# Minibinder variants against a coagulation factor VIII-like target

The target was a coagulation factor VIII-like protein from Amniota.

Target sequence: CSMPLGMESKSILNEQITASSWVDNVFATWSPFLARLNLKGRINAWRPEVDSTAEWLQVNFKKIVRVTGLITQGAKSAFTHMFVKEFSLSTSIDGQNWTSVLQHGEKQVFQGNHDYFQPVMNFLDVPFFAKYLRIHPLKWNKHIALRMEVLGCDNEQTDS

Starting binder sequence: GEDEEDEDEEGEGGESPERRARRKAKIREKLMEIPEIRNLPLYMFEVVSDGVDNLKNVDPDTMSPEELKAEVTKKQKPEDVQEYLAEYKAELQ

In silico complex, binder last:
């Protein structure tokens, strides 16, 4: 299963998308709920208040879902092309205890974007069940800016 | 980890993220003292915001609002501003 879980369609509501911080000042607001794949506009992505590896964006699915992948996208701020080059992921069932997504026993570093506009898709080696997902930028061009879609499926009740 | 960022921005080196945020907040505050800036249309706020975000080696405690304005616009090329304006006008259509 690799269906969009609702960032782009907005079935994931604004209140379900949170972050460690975001740019919010008289000139611009780059809110977490703007982190939606293909969102249009001059301010159309999430940007943390500062560019550091301590920042994260979180999606609360409100139910346990199977997550199979992630699509990421950057953004443009007037003249500046901003995008996340590398990131890691963590998940939670309860919102309190977090598990890093691993590859070969180590925190997996995903290869992200190379420009501000083209989506990049990453599938997980091993899908997982999660109620919460965090994306943790590790490297970026100029500034962290992120739009995304989470791929997976709802809690499946059907047989194989 | 400790190799925290492959920063593409010319960072201040050694400045904490929190101190950097406060420094940029001070710059924005001082720019808003200039009536010309306060009265800019929304799309021009985005240009100013971009300039502030990319500033390096600027200490707002030792510079006047006008000096800060000059630093913010120093590297903005006319052709880039014209391209931005053309994109904005096209979106309005």
């Amino acid at each position: 299963c690799s269906m969009p879980l609702g960032m782009e369609s907005k079935s994931i509501l604004n209140e379900q998308i949170t972050a460690s911080s975001w740019v919010d000042n008289v000139f611009a607001t780059w809110s977490p709920f703007l982190a939606r794949l293909n969102l249009k506009g001059r301010i159309n992505a999430w940007r943390p208040e500062v560019d550091s590896t301590a920042e994260w964006l979180q999606v609360n699915f409100k139910k346990i879902v199977r997550v199979t992948g992630l699509i990421t996208q950057g953004a443009k701020s007037a003249f500046t092309h901003m995008f996340v080059k590398e990131f890691s992921l963590s998940t939670s069932i309860d919102g309190q205890n977090w598990t890093s997504v691993l590859q070969h026993g180590e925190k997996q570093v995903f290869q992200g974007n190379h420009d501000y506009f083209q989506p990049v898709m990453n599938f997980l080696d091993v899908p997982f069940f999660a109620k919460y997902l965090r994306i943790h930028p590790l490297k970026w061009n100029k500034h962290i800016a992120l739009r995304m879609e989470v791929l997976g499926c709802d809690n499946e009740q059907t047989d194989s | 980890g400790e190799d925290e960022e492959d920063e593409d921005e010319e960072g201040e080196g050694g400045e904490s993220p929190e101190r950097r945020a406060r420094r940029k907040a001070k710059i924005r505050e001082k720019l808003m003292e200039i009536p010309e800036i306060r009265n800019l249309p929304l799309y021009m706020f985005e240009v100013v915001s971009d300039g502030v975000d990319n500033l390096k080696n600027v200490d707002p405690d030792t510079m006047s609002p006008e000096e800060l304005k000059a630093e913010v616009t120093k590297k903005q090329k006319p052709e880039d501003v014209q391209e931005y304006l053309a994109e904005y006008k096209a979106e309005l259509q």

All structures and binding effects described here were predicted by computation, and none was measured.

Variant 1. The binder edit p.Glu4Val was predicted to be neutral. Position 4 lay in a loop near the N terminus, where neither the acidic nor the hydrophobic side chain made lasting contact with the target. The starting design remained the parent sequence.

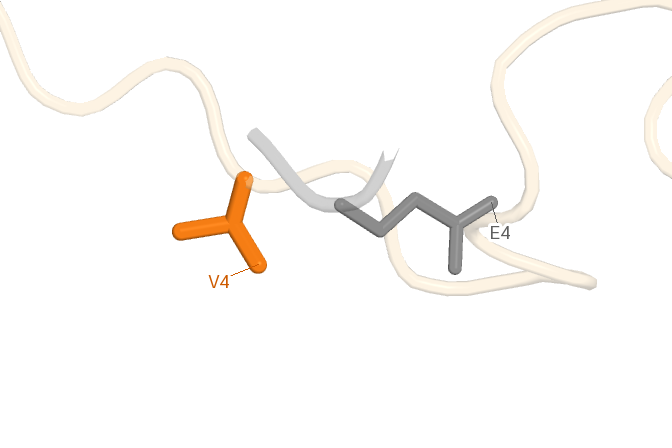
The p.Glu4Val site, with the old binder laid onto the new pose, the old side chain gray, the new one orange and no target residue (blue in other close-ups) near enough to draw. Only one of the repeated predictions is pictured each time, with dashes for its possible hydrogen bonds; the discussion ignores those that don't recur across predictions.

Variant 2. p.Ala21Val + p.Glu46Gln was predicted to boost binding. In helix 1, Ala21 had only grazed target Glu49 and Val50, whereas the larger valine rested against Glu49. In helix 3, Glu46 had formed a salt bridge with target Arg42 and touched Ile43. The uncharged glutamine instead hydrogen-bonded to the Arg42 backbone and lay against Arg42 and Ala78, while binder Tyr84 also reached Arg42. The salt bridge thus seemed dispensable, although neither edit could be credited alone. Both entered the parent sequence.

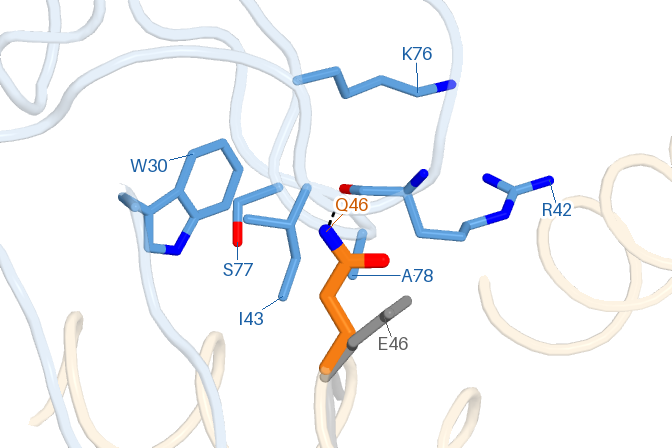
The p.Glu46Gln edit among target Trp30, Arg42, Ile43, Lys76, Ser77 and Ala78.

Variant 3. p.Asp50Phe + p.Asp53Glu was computed to be strongly unfavorable and was discarded. In helix 3 of the parent sequence, Asp50 touched target Ala78 and hydrogen-bonded to Thr80, and Asp53 paired with target Arg47. The variant could not be placed reliably on the target. Glutamate preserved the charge at 53, so the likelier cause was the bulky phenylalanine, which could not replace the hydrogen bond.

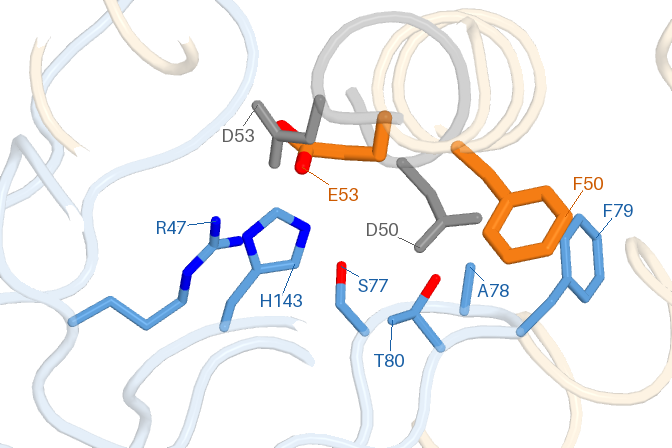
The p.Asp50Phe + p.Asp53Glu variant laid onto the earlier pose, near target Arg47, Ser77 to Thr80 and His143.

Variant 4. p.Pro17Leu + p.Phe45Ile was predicted to diminish binding sharply. Pro17 in helix 1 had leaned on target Val50, and Phe45 in helix 3 on target Phe27. Both replacements were hydrophobic, yet no dependable binding pose emerged. Losing the rigid proline or introducing a β-branched residue into helix 3 might have been responsible. Neither edit was kept.

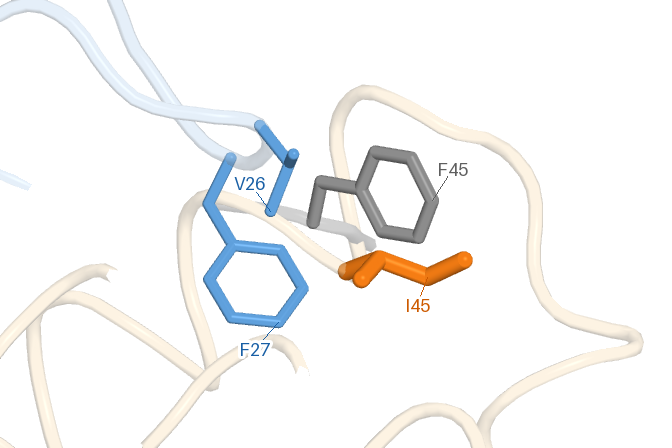
The p.Phe45Ile edit beside target Val26 and Phe27, with the variant laid onto the earlier pose.

Variant 5. p.Phe45Lys + p.Gln46Thr was predicted to be beneficial and became the parent sequence. Lys45 still lay against target Phe27, presumably through its aliphatic stem, so an aromatic ring was not required there. Thr46 gave up the glutamine's hydrogen bond to target Arg42 and only brushed Phe27, Ile43 and Ala78. Binder Asp50, however, gained a hydrogen bond to target Ser77 and contact with Phe79. The benefit may have come from a closer seating of helix 3, with each edit's share unknown.

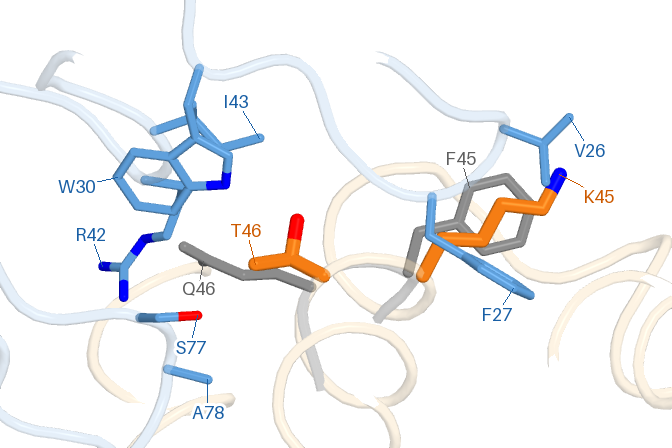
The p.Phe45Lys + p.Gln46Thr edits near target Phe27, Arg42, Ile43 and Ala78.

Variant 6. For p.Val48Tyr + p.Ser49Val, the predicted effect was strongly deleterious. Both original helix 3 residues had contacted target Phe27, and the variant had no trustworthy pose. Enlarging two neighbors may have crowded the space around that ring. The parent sequence was retained.

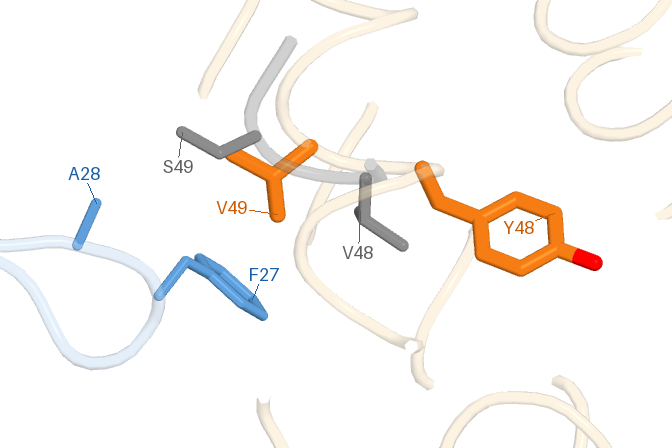
The p.Val48Tyr + p.Ser49Val edits beside target Phe27 and Ala28.

Variant 7. p.Arg28Gln + p.Tyr84Leu was computed to be highly unfavorable and was not adopted. In helix 1, Gln28 kept the arginine's contacts with target Asn25 and Phe27. In helix 5, Tyr84 had spanned target Arg42, Ala78 and Phe79, but leucine reached only Phe79. Binder Asp50 also lost contact with Phe79, while Thr46 settled against target Ile43. These changes pointed to the loss of the broad tyrosine ring, without excluding a role for the charge at 28.

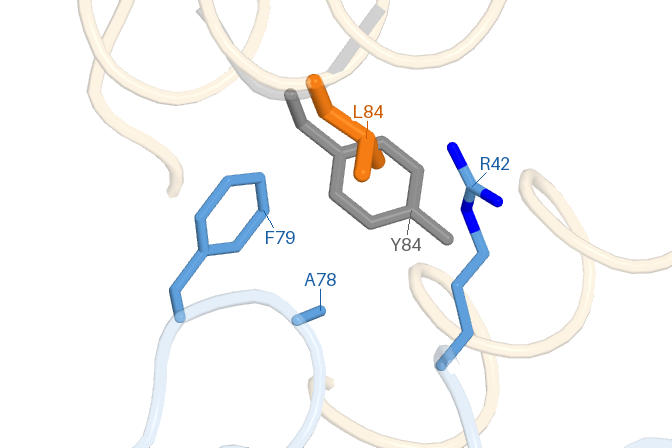
The p.Tyr84Leu edit with target Arg42, Ala78 and Phe79.

Variant 8. p.Val48Ile + p.Val81Ile was predicted to be neutral, leaving the parent sequence unchanged. Ile48 maintained contact with target Phe27, while Ile81 in helix 5 met target Phe79 more lightly than valine had. Around target Arg42, binder Leu42 gained contact and Thr46 formed a hydrogen bond, but the Tyr84 contact and the Glu91 salt bridge disappeared. Binder Asp50 also moved off Phe79. The gains and losses appeared to cancel.

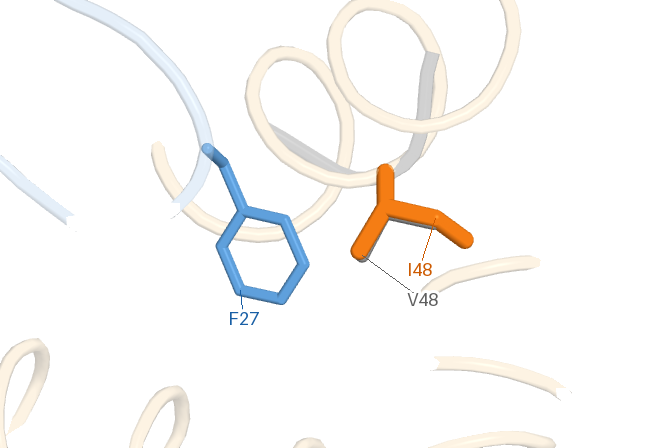
The p.Val48Ile edit next to target Phe27.

Variant 9. On its own, p.Asp50Phe was predicted to diminish binding severely and was rejected. The aspartate had nestled against target Ser77, Ala78 and Phe79, hydrogen-bonding to Ser77 and to both the side chain and backbone of Thr80. With phenylalanine, the binder's position became uncertain. This site evidently suited a compact hydrogen-bond acceptor far better than a large nonpolar ring, and the edit could have been enough to account for variant 3.

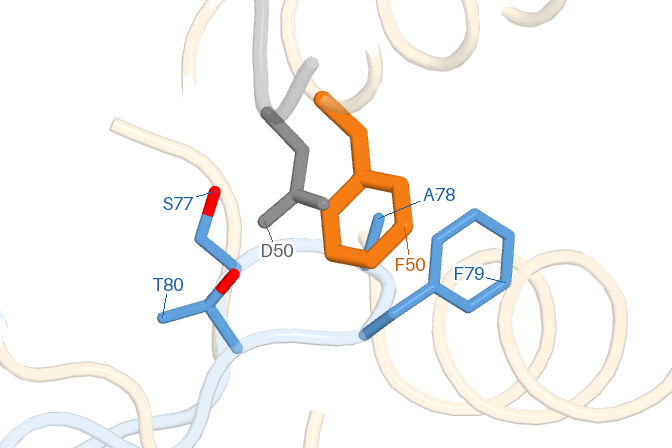
The p.Asp50Phe variant laid onto the earlier pose, with target Ser77, Ala78, Phe79 and Thr80.

Variant 10. p.Val21His + p.Gln76Leu was predicted to be deleterious. His21 preserved the valine's contact with target Glu49, hydrogen-bonded to it and reached Val50. In a binder loop, Leu76 sat more firmly on target Phe79 than glutamine had, and Thr46 gained contact with target Ile43. However, binder Pro17 left target Val50, and Asp50 lost its hydrogen bond to target Ser77. The new contacts may have come at the expense of the wider fit, and both edits were dropped.

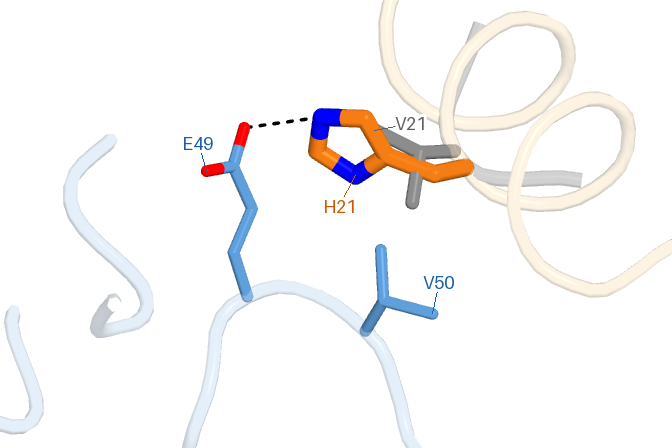
The p.Val21His edit beside target Glu49 and Val50.

Variant 11. p.Thr46Val was computed to be favorable. Threonine had only skimmed target Phe27, Ile43 and Ala78, whereas valine made firm contact with Ile43, although binder Ser49 eased away from Phe27. Replacing a hydroxyl with a methyl group changed polarity while preserving shape, which suggested that this spot preferred a nonpolar partner for Ile43. Val46 joined the parent sequence.

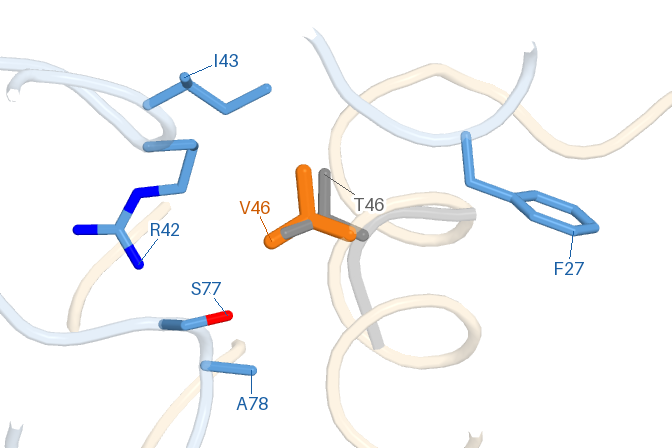
The p.Thr46Val edit among target Phe27, Arg42, Ile43, Ser77 and Ala78.

Variant 12. p.Lys45Pro + p.Asp50Glu was predicted to be markedly deleterious and was set aside. Lys45 had rested on target Phe27, and Asp50 had hydrogen-bonded to target Thr80, but no reliable arrangement was found for their replacements. Proline could have distorted helix 3, and glutamate, despite its matching charge, could have been too long for the site.

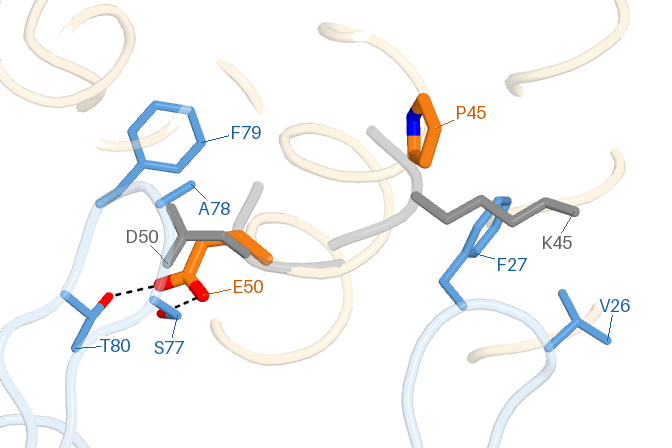
The p.Lys45Pro + p.Asp50Glu edits near target Val26, Phe27 and Ser77 to Thr80.

Variant 13. A large predicted loss of binding followed p.Leu31Gln + p.Asp50Ser, which was not carried forward. Leu31 in helix 1 had made only glancing contact with target Phe27, while Asp50 had engaged target Ser77 through Thr80. The variant's pose was unresolved. Serine may have been too short to reproduce the bonds to Thr80, or a polar residue at 31 may have unsettled the binder's fold.

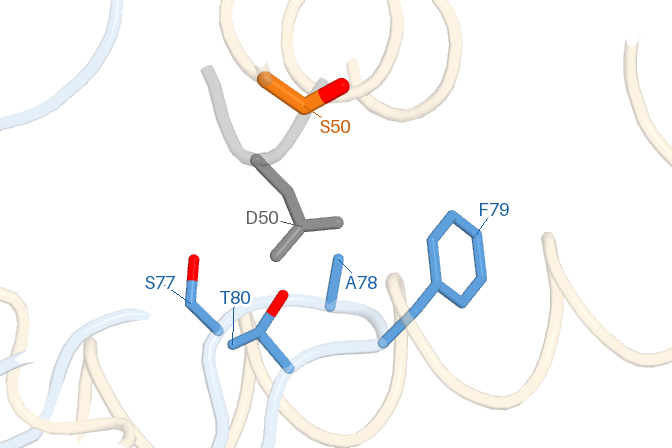
The p.Asp50Ser edit by target Ser77 to Thr80, with the variant laid onto the earlier pose.

Variant 14. p.Ser49Pro + p.Asp50Arg was computed to be very unfavorable. Ser49 had lightly touched target Phe27 and Ala28, next to the Asp50 hydrogen bonds with target Thr80. No credible pose remained. Arginine added length and reversed the charge, and proline removed a backbone hydrogen-bond donor within helix 3, so either could have been disruptive. The parent sequence stood.

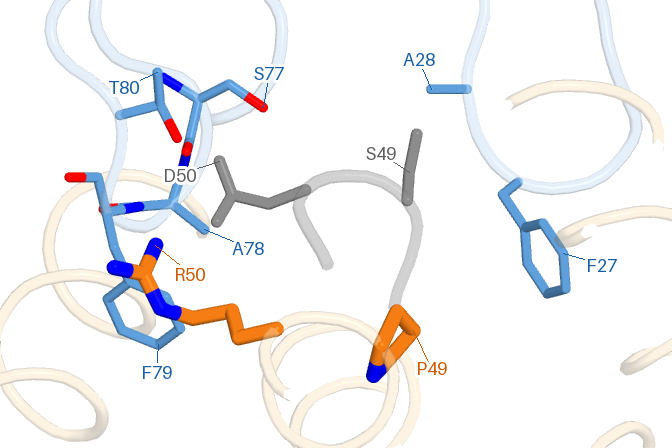
The p.Ser49Pro + p.Asp50Arg variant laid onto the earlier pose, near target Phe27, Ala28 and Ser77 to Thr80.

Variant 15. p.Tyr84Ile + p.Glu87Ala, both in helix 5, was predicted to diminish binding greatly. Ile84 still touched target Ala78 and Phe79, but a hydrogen bond from its backbone replaced the tyrosine's packing against target Arg42. Ala87 could not sustain the salt bridge to target Lys76. Binder Ser49 regained contact with target Phe27, apparently too little to compensate. The two losses could not be separated, and neither edit was retained.

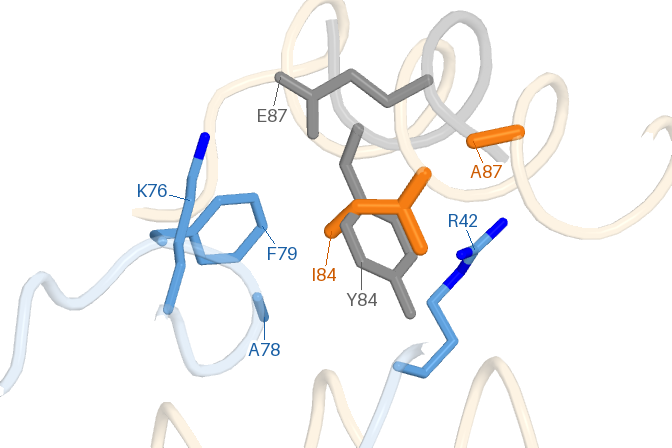
The p.Tyr84Ile + p.Glu87Ala edits with target Arg42, Lys76, Ala78 and Phe79.

Variant 16. p.Asp50Asn + p.Glu87Ala was predicted to be strongly deleterious and was discarded. It removed the negative charges that had faced target Thr80 and Lys76, and the complex could not be modelled with confidence. Since variant 15 had held a pose with Ala87, even the similarly sized asparagine seemed a poor substitute for Asp50, although it was not tested alone.

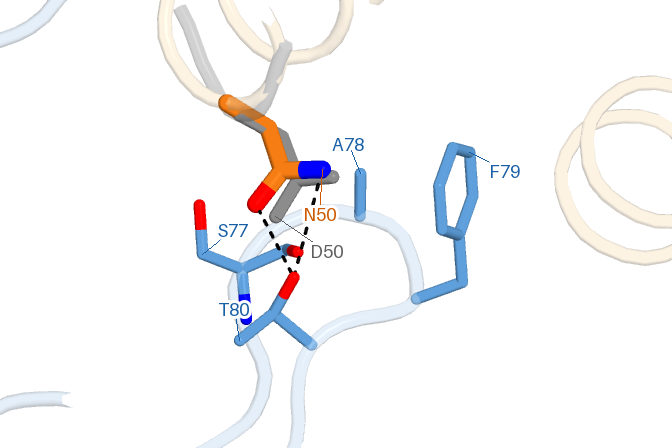
The p.Asp50Asn edit beside target Ser77, Ala78, Phe79 and Thr80.

The best design overall was variant 11, which differed from the start by p.Ala21Val + p.Phe45Lys + p.Glu46Val. It was predicted to bind far better than the starting binder, with a confidently modelled interface.

Final binder sequence: GEDEEDEDEEGEGGESPERRVRRKAKIREKLMEIPEIRNLPLYMKVVVSDGVDNLKNVDPDTMSPEELKAEVTKKQKPEDVQEYLAEYKAELQ

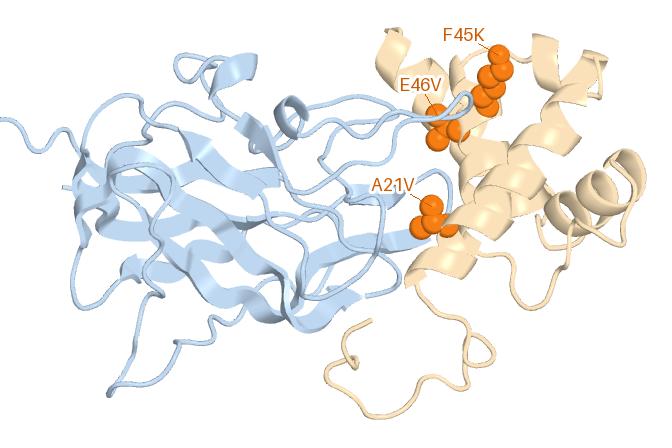
The whole final complex, with the target pale blue, the binder pale orange and the side chains that differ from the start as orange spheres.

The predictions favored a binder that enclosed two target loop phenylalanines, with an aspartate between them. Target Phe27 was covered by the aliphatic parts of binder Arg28, Met32, Ile37, Lys45 and Val48, and target Phe79 by Val47, Gln76, Asp80, Val81 and Tyr84. Binder Asp50 hydrogen-bonded to target Thr80, supported by Asn54, which bonded to Thr80 and His143. Every variant that replaced Asp50 lost a reliable pose, though only phenylalanine was tested alone.

The clearest predicted gain came from a small hydrophobic residue at binder position 46, against target Ile43. Tyrosine at 84 appeared well suited to spanning target Arg42, Ala78 and Phe79. The favored design also used Pro17 and Val21 against target Val50 and Glu49, and the acidic Asp53, Glu87 and Glu91 opposite target Arg47, Lys76 and Arg42, respectively. On evidence mostly from paired edits, the predictions argued against replacing Asp50, shrinking Tyr84, removing the charge at 87, adding much bulk at 48 and 49, or putting proline into helix 3.